Engineer: The target is phospholipase A2 from birds (Neognathae): MKFLTLLFLLSVGAASADVSPRAMWLFRKLIKCTLPDSHPLLDFNGYGCYCGLGGSGTPVDELDRCCQVHDNCYEQAKKLDSCRFLLDNPYTKSYKYSCSNGEITCSSKNDECSAFICNCDRTAAMCFANTPYNPENKYLDKKKYCQ

The starting minibinder, 65 residues long, is: NELEEEIKELMKELEDLLGITNDEKSRRFIQDIKEEAYEESGSDNDEVKEDFIEFLQELIEVLEN

Modelled complex:
């Protein structure tokens, strides 16, 4: 079971347009900018109903709501003409950013698609940093609580 | 250098842990992440290499749990 889940995440080119190799690394870097002591894959993957792969049901707390909003932001990106490569190409566009004193700046040199995606990730990283982390919501039984 | 050798070892461990080592898409996915990390800062930046090592360690931990 867990091999198939991680193969899905690792084999994103064939499976989900929501997770790209470059987006995974870049989002991790933005989270590290606002939460330098965090371990983003360990801390947030599988949290609540929306943090990580997929999502359904009512978010269980405010951190889970951050993840739901991020998921929706990526869905909005798929509707931009300038982002069509996000859906049809296993290699997504990267974006340019800077990190200073825990603050993320998305570069003005980003094209429309990169700027949108950078803002999705920036908003989520800031949301994570301003929201309490409830360890009890890591590893929820999603079949029971995420209906 | 030493960091690059550690990266190679961690990438091999990840492939073995997946148990589907002939899956080119899984290898390409991890290689793409490495290329993104190195593109911004260059391959000789030790801070980038150390962060990529941490990323690989996190991913291995997720797979083992």
């Amino acid at each position: 079971m867990k091999f198939l889940t991680l193969l899905f995440l690792l084999s994103v080119g064939a499976a989900s347009a929501d997770v790209s190799p470059r987006a995974m690394w870049l989002f991790r870097k933005l989270i590290k900018c606002t939460l330098p002591d965090s371990h983003p894959l360990l801390d947030f993957n599988g949290y609540g109903c929306y943090c990580g792969l997929g999502g359904s049901g009512t978010p269980v707390d405010e951190l889970d709501r951050c993840c739901q909003v991020h998921d929706n932001c990526y869905e909005q990106a798929k509707k931009l003409d300038s982002c069509r490569f996000l859906l049809d190409n296993p290699y997504t566009k990267s974006y340019k950013y800077s990190c200073s004193n825990g603050e993320i700046t998305c570069s003005s040199k980003n094209d429309e698609c990169s700027a949108f995606i950078c803002n999705c990730d920036r908003t989520a990283a800031m949301c994570f940093a301003n929201t309490p982390y409830n360890p009890e919501n890591k590893y929820l039984d999603k079949k029971k609580y995420c209906q | 250098n030493e960091l690059e050798e550690e990266i190679k070892e961690l990438m091999k461990e990840l492939e073995d842990l997946l148990g589907i080592t002939n899956d080119e898409k899984s290898r390409r996915f991890i290689q793409d992440i490495k290329e993104e990390a190195y593109e911004e800062s260059g391959s000789d930046n030790d801070e980038v290499k150390e962060d990529f090592i941490e990323f690989l360690q996190e991913l291995i931990e997720v797979l083992e749990n």

Where do they meet?

Analyst: Binder helices 2 and 3 cover the target's hydrophobic Pro21, Met24, Trp25, Leu41 and Leu42, while acidic side chains pair with basic target residues, including Arg22 and Arg28. All structures and binding effects here are computed, not measured.

Engineer: Would you expect Arg28Met/Glu40Asn to loosen the binder's hold?

Analyst: No, the predicted hold is about unchanged. These positions release target Tyr91 and Tyr97 and the binder shifts, suggesting those contacts are dispensable. The starting design remains the current lead.

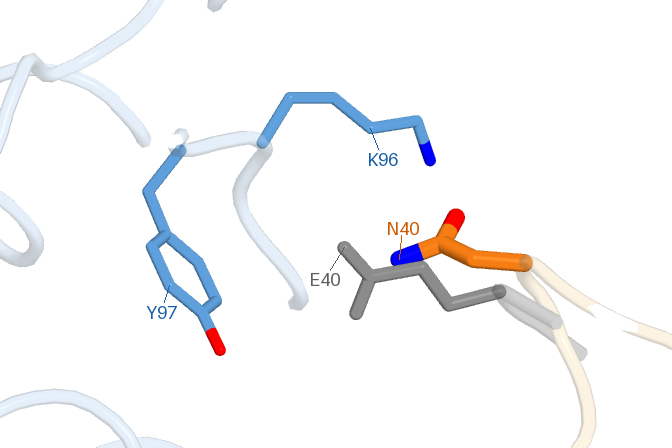
Glu40Asn near target Lys96 and Tyr97, with the old side chain gray, the new orange and target residues blue. Each close-up shows one of several predicted models, with close polar atoms joined by dashes; the text follows the consensus of the predictions, so the two can differ.

Engineer: Following Ile33Gln/Glu54Ala, how does binding compare with the current lead?

Analyst: It is predicted to be comparable. Gln33 trades packing against target Pro21 and Trp25 for hydrogen bonds to their backbone. Ala54 gives up salt bridges to target Arg28 and Lys32, which may contribute little.

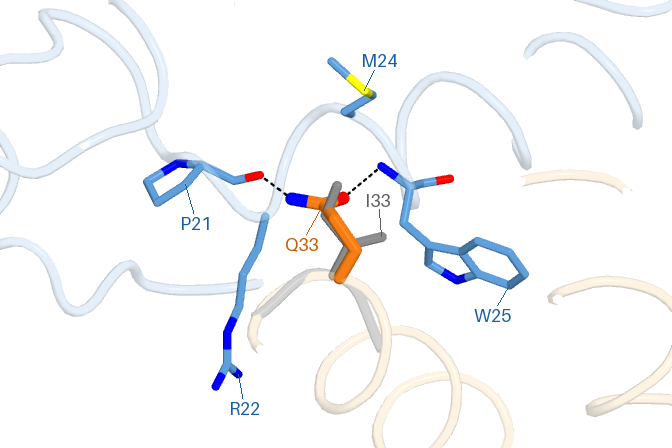
Ile33Gln near target Pro21, Met24 and Trp25.

Engineer: Does Leu18Tyr/Asp32Glu/Glu58His make the binder less effective?

Analyst: No, about equally effective in the model. Tyr18 only grazes the target, and Glu32 keeps target Pro21 but loses Tyr91. His58 drops the salt bridge to target Arg28 yet still lies against His39, Leu41 and Leu42.

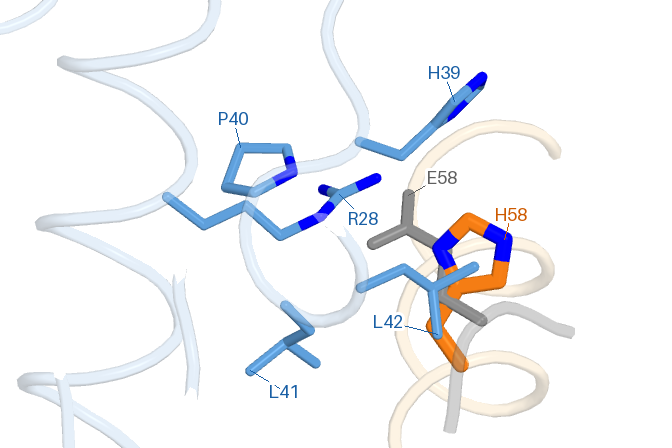
Glu58His near target Arg28, His39, Leu41 and Leu42.

Engineer: Summarise the binding consequence of Phe29Ile/Glu58Leu/Glu61Gln.

Analyst: Greatly reduced predicted binding, with no reliable placement. Previously, Phe29 touches target Leu10, Pro21 and Met24, Glu58 hydrogen-bonds to target Leu41's backbone, and Glu61 touches target Leu42. No single mutation can be blamed.

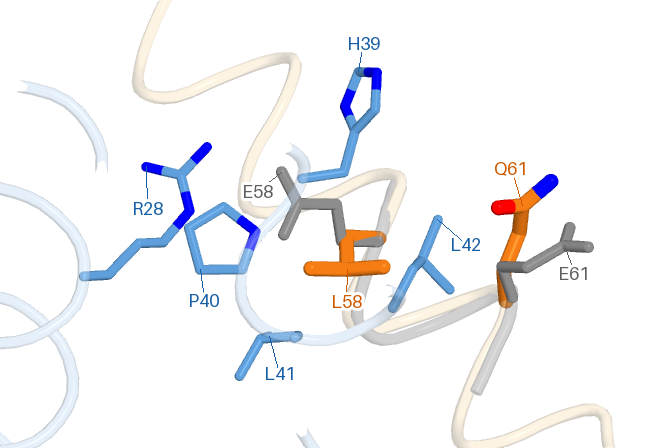
Glu58Leu/Glu61Gln overlaid on the earlier pose, near target Arg28, Leu41 and Leu42.

Engineer: Would you expect Ile33Val/Glu39Gln/Glu54Gln to loosen the hold?

Analyst: No, the modelled hold is similar. Val33 preserves packing with target Pro21 and Trp25. Gln39 loses the salt bridge to target Arg22, while neutral Gln54 still hydrogen-bonds to target Arg28 and Lys32.

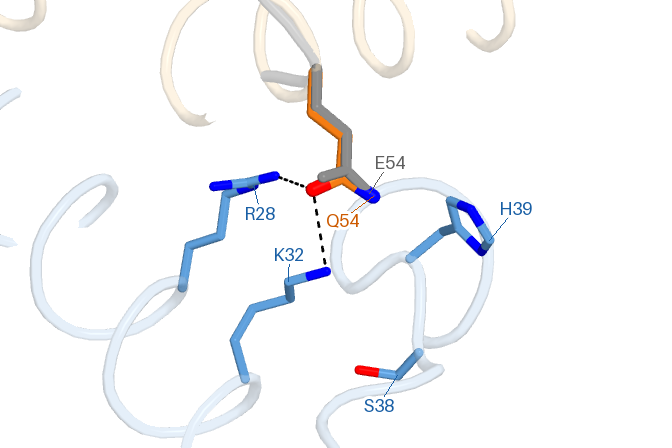
Glu54Gln near target Arg28, Lys32 and His39.

Engineer: How does Lys25Asp/Asp32Trp compare with the current lead?

Analyst: It is expected to bind comparably. Binder position 25 stays marginal, and Trp32 rests against target Pro21 and Arg22, leaving Tyr91. The binder shifts, perhaps accommodating the larger ring.

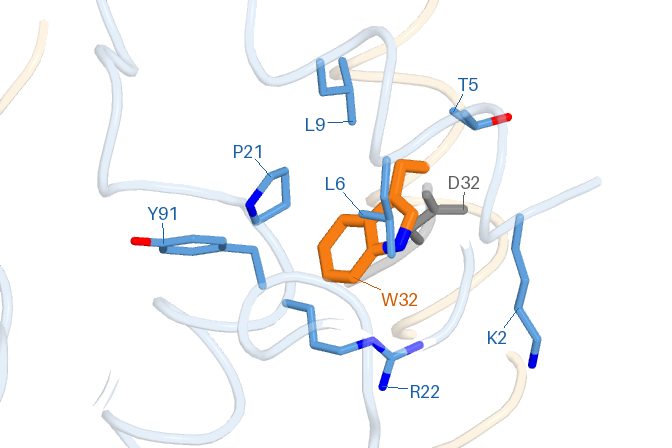
Asp32Trp near target Pro21, Arg22 and Tyr91.

Engineer: Does Phe55Lys/Glu61Gln render the binder less effective?

Analyst: Yes, far less by prediction, and its placement becomes uncertain. Phe55 nestles among target Met24, Trp25, Arg28 and Leu41, where lysine would plausibly bury a positive charge beside arginine. However, Glu61Gln appears in both sharp losses so far and may contribute.

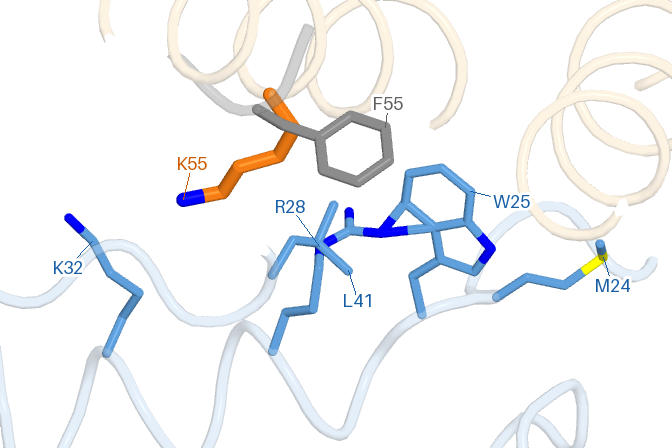
Phe55Lys near target Met24, Trp25, Arg28 and Leu41.

Engineer: Summarise what Thr21Ile does to binding.

Analyst: Enhanced predicted binding, making this the current lead. Threonine has no stable target contact, whereas isoleucine meets target Leu9, a hydrophobic match that may explain the gain. The binder also shifts, bringing its Glu36 into a hydrogen bond with target Trp25 and its Glu40 against that residue.

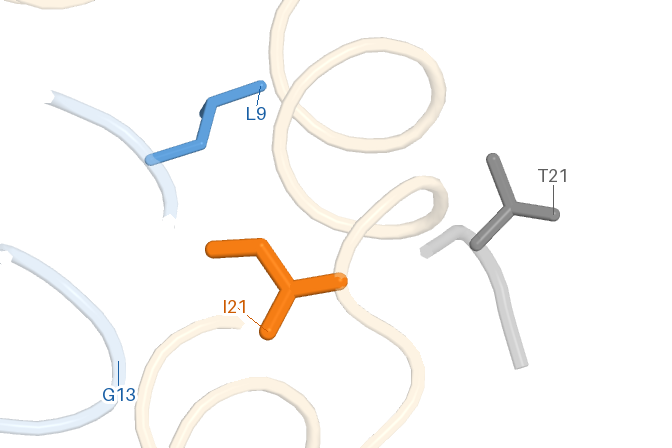
Thr21Ile near target Leu9 and Gly13, with the old binder overlaid on the new pose.

Engineer: Would you expect Asp51Tyr to loosen the hold?

Analyst: Yes, the predicted hold loosens sharply. Both side chains touch target Trp25, but binder Glu40 loses its hydrogen bond to that residue. The bulky ring may disturb the fit there.

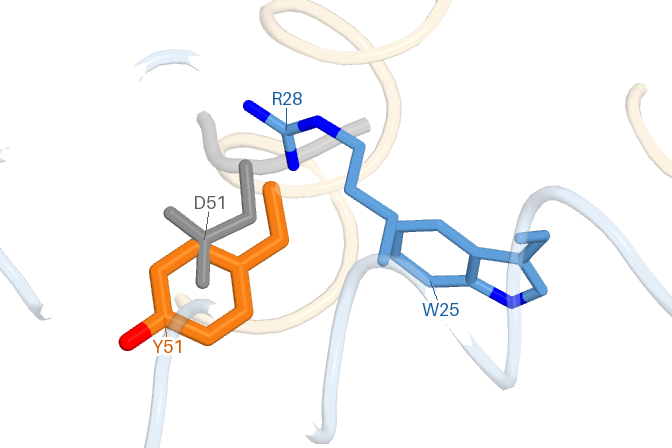
Asp51Tyr near target Trp25 and Arg28.

Engineer: Following Glu58Tyr, how does the binder compare?

Analyst: It is predicted to bind far worse, without a dependable pose. Glutamate pairs with target Arg28 and hydrogen-bonds to Leu41's backbone. Histidine is tolerated without those bonds in an earlier trial, so tyrosine's size is the likelier problem.

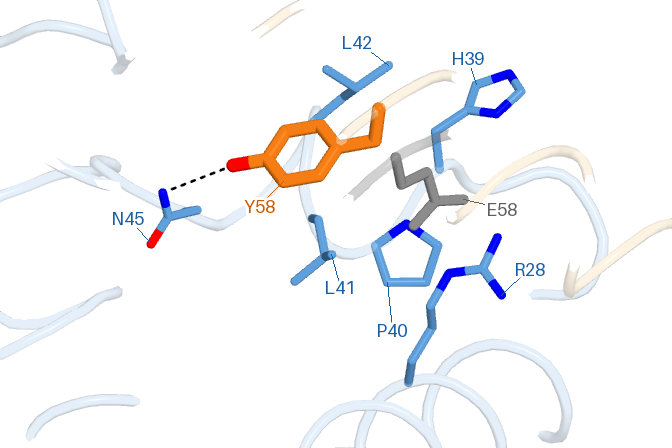
Glu58Tyr near target Arg28, His39, Leu41 and Leu42.

Engineer: Does Glu39Lys/Asp51Glu make the binder less effective?

Analyst: No, more effective in the model, and both mutations join the current lead. The longer Glu51 keeps touching target Trp25 and reaches Arg28 for a salt bridge. That may outweigh Lys39 replacing attraction to target Arg22 with a like charge, though neither mutation is tested alone.

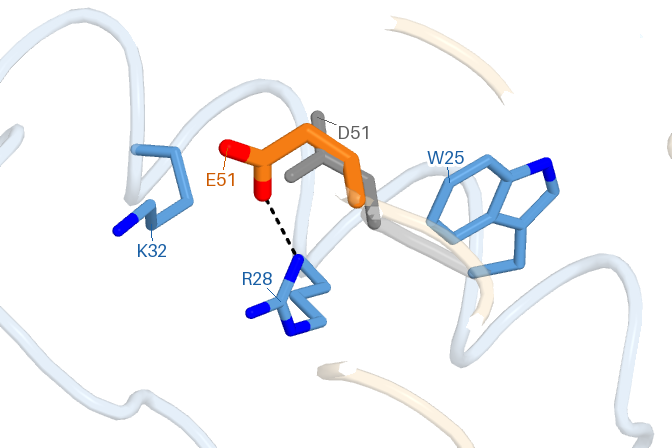
Asp51Glu near target Trp25, Arg28 and Lys32.

Engineer: Summarise the consequence of Glu54Lys.

Analyst: Essentially unaltered predicted binding. Lys54 loses the salt bridge and merely brushes target Arg28. Binder Glu51 and Glu58 already pair with that arginine, probably making this acid redundant.

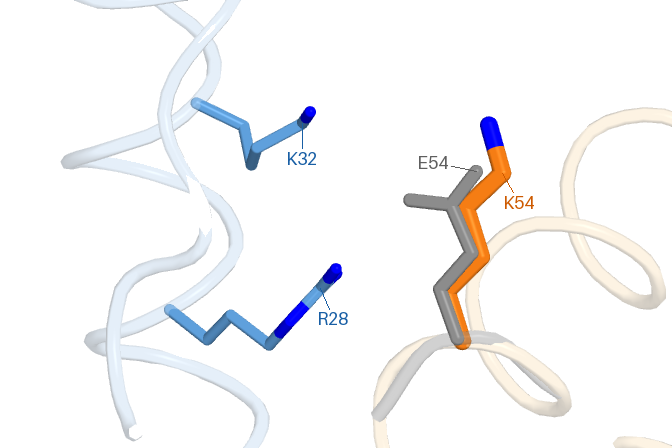
Glu54Lys near target Arg28 and Lys32.

Engineer: Would you expect Ile20Leu/Glu36Lys/Phe55Tyr to loosen the hold?

Analyst: Yes, the computed hold loosens greatly. Leu20 stays off the interface, Lys36 forfeits a salt bridge to target Arg22, and Tyr55 leaves target Met24 while hydrogen-bonding to Pro21's backbone. Binder Glu40 also loses target Trp25, and binder Glu51 its salt bridge. The charge reversal, the added hydroxyl or both could be responsible.

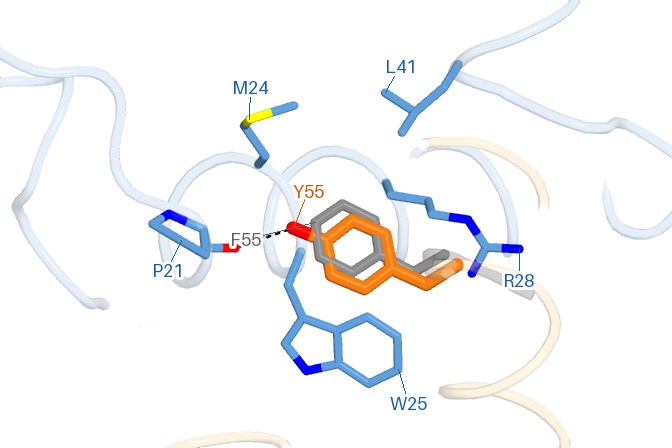
Phe55Tyr near target Pro21, Met24, Trp25 and Arg28.

Engineer: How does Glu40Val/Phe55Glu/Asn65Ser compare with the current lead?

Analyst: It is predicted to bind far worse, in a different pose. Glu55 pairs with target Arg28 but abandons Met24, Trp25 and Leu41. Val40 exchanges target Trp25 for Tyr91, and Ser65 loses a backbone hydrogen bond to target Phe3. The new salt bridge apparently cannot cover these losses.

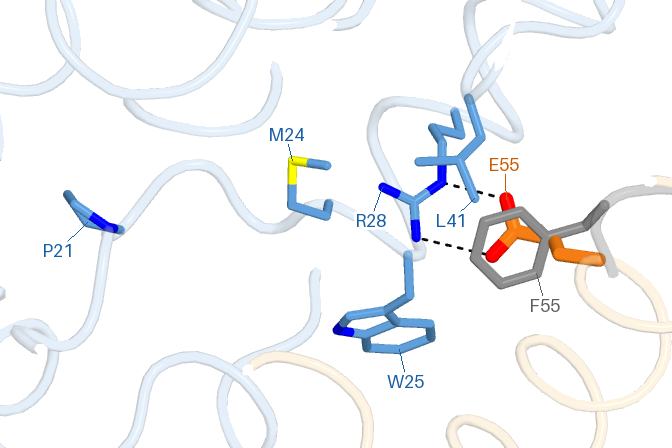
Phe55Glu near target Met24, Trp25, Arg28 and Leu41.

Engineer: Does Lys25Ala/Val48Ile/Val62Ile render the binder less effective?

Analyst: No, about equally effective by prediction. Ala25 loses a hydrogen bond to target Gly13's backbone, and position 48 still only skims target Trp25. Ile62 extends its packing from target Leu41 to Leu42 and Asn45, without net benefit.

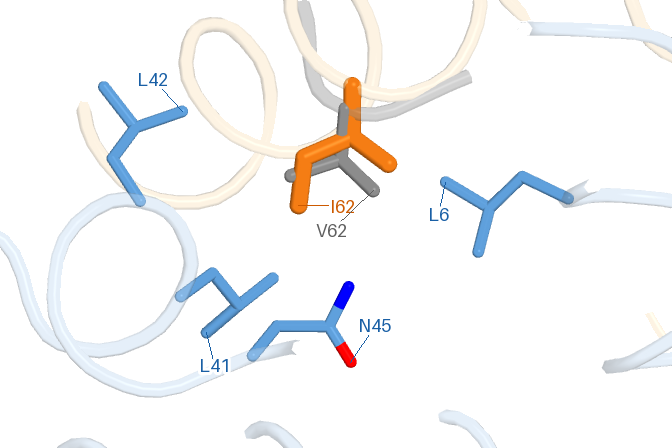
Val62Ile near target Leu41, Leu42 and Asn45.

Engineer: Summarise the binding consequence of Phe29Trp/Ile33Leu/Asn65Gln.

Analyst: Enhanced predicted binding, so this becomes the current lead. Trp29 retains packing with target Pro21 and Met24 and adds a hydrogen bond to Val19's backbone, which phenylalanine's ring cannot donate. Leu33 keeps target Pro21, while Gln65 loses the backbone bond to target Phe3. Tryptophan is a plausible contributor, but its effect is not isolated.

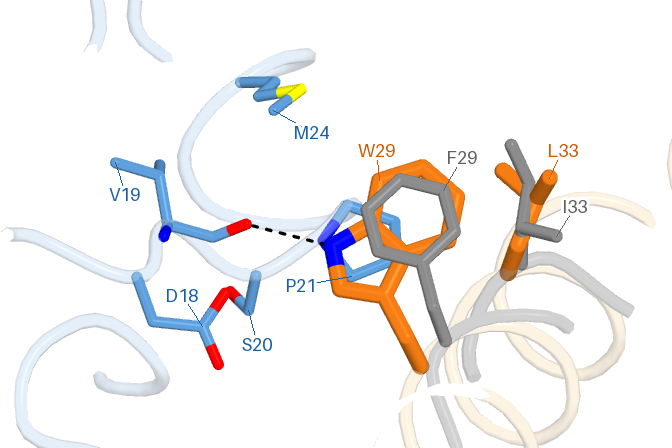
Phe29Trp/Ile33Leu near target Val19, Pro21 and Met24.

Engineer: Would you expect Leu56Ala/Val62Ile/Glu64Lys to loosen the hold?

Analyst: Yes, the predicted hold loosens. Ile62 keeps target Leu41 and adds Phe8, Lys64 grazes target Met1 and Leu4, and position 56 remains off the interface. These contacts do not explain the decline; alanine might weaken the binder's own packing.

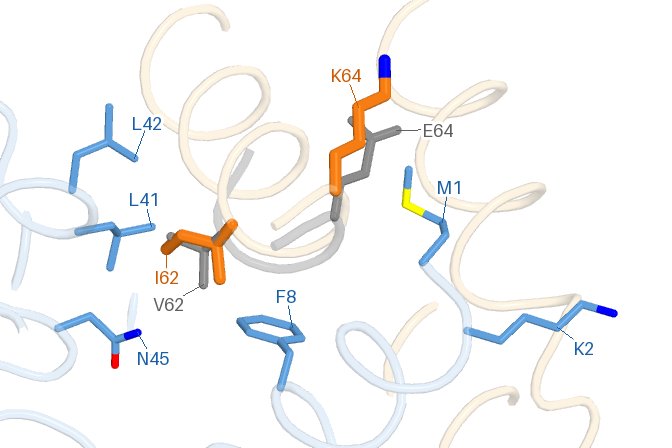
Val62Ile/Glu64Lys near target Met1, Phe8 and Leu41.

Engineer: Following Asp32Asn/Glu54Phe, how does the binder compare?

Analyst: It is expected to bind far worse, with no trustworthy placement. Beforehand, Asp32 touches target Pro21 and Glu54 pairs with target Arg28. Both positions tolerate losing their charge in separate trials, so phenylalanine's bulk or removing both acids together may be the cause.

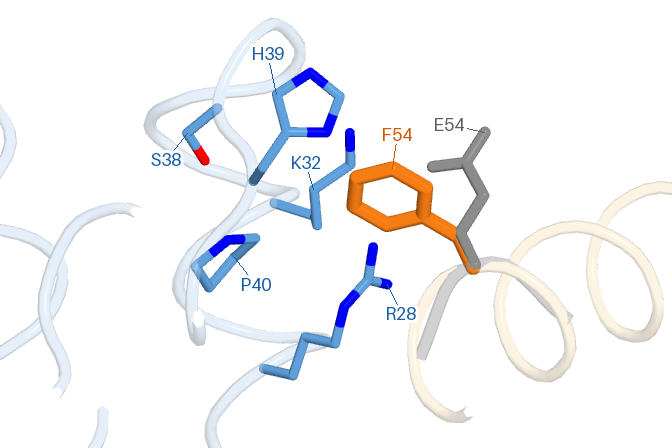
Glu54Phe overlaid on the earlier pose, near target Arg28, Lys32 and His39.

Engineer: Which design is best overall?

Analyst: The one carrying Thr21Ile/Phe29Trp/Ile33Leu/Glu39Lys/Asp51Glu/Asn65Gln, with a confidently modelled interface and far better predicted binding than the start: NELEEEIKELMKELEDLLGIINDEKSRRWIQDLKEEAYKESGSDNDEVKEEFIEFLQELIEVLEQ

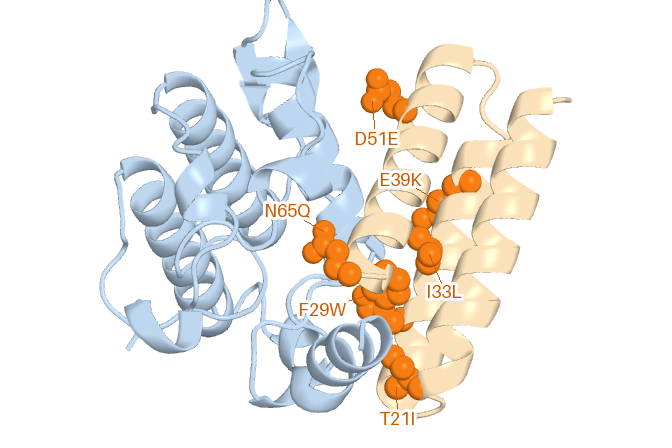
The final complex, with the target pale blue, the binder pale orange and mutated side chains as orange spheres.

Engineer: What does this target want from a binder?

Analyst: The predictions favor a hydrophobic centre bordered by acids. Binder Phe55 sits among target Met24, Trp25, Arg28 and Leu41, supported by binder Phe52 and Val62. Binder Trp29 and Leu33 cover target Pro21, and isoleucine at binder position 21 reaches the target's N-terminal helix, finally at Leu6.

Around these, they favor glutamates at binder positions 51 and 58 for target Arg28, at 36 for target Arg22, and at 40 for target Trp25. Binder positions 39 and 54 can do without their salt bridges.

They argue against tyrosine at 51 or 58. With less certainty, because the mutations come in combinations, they also discourage a charge or hydroxyl at 55, lysine at 36, phenylalanine at 54 and glutamine at 61.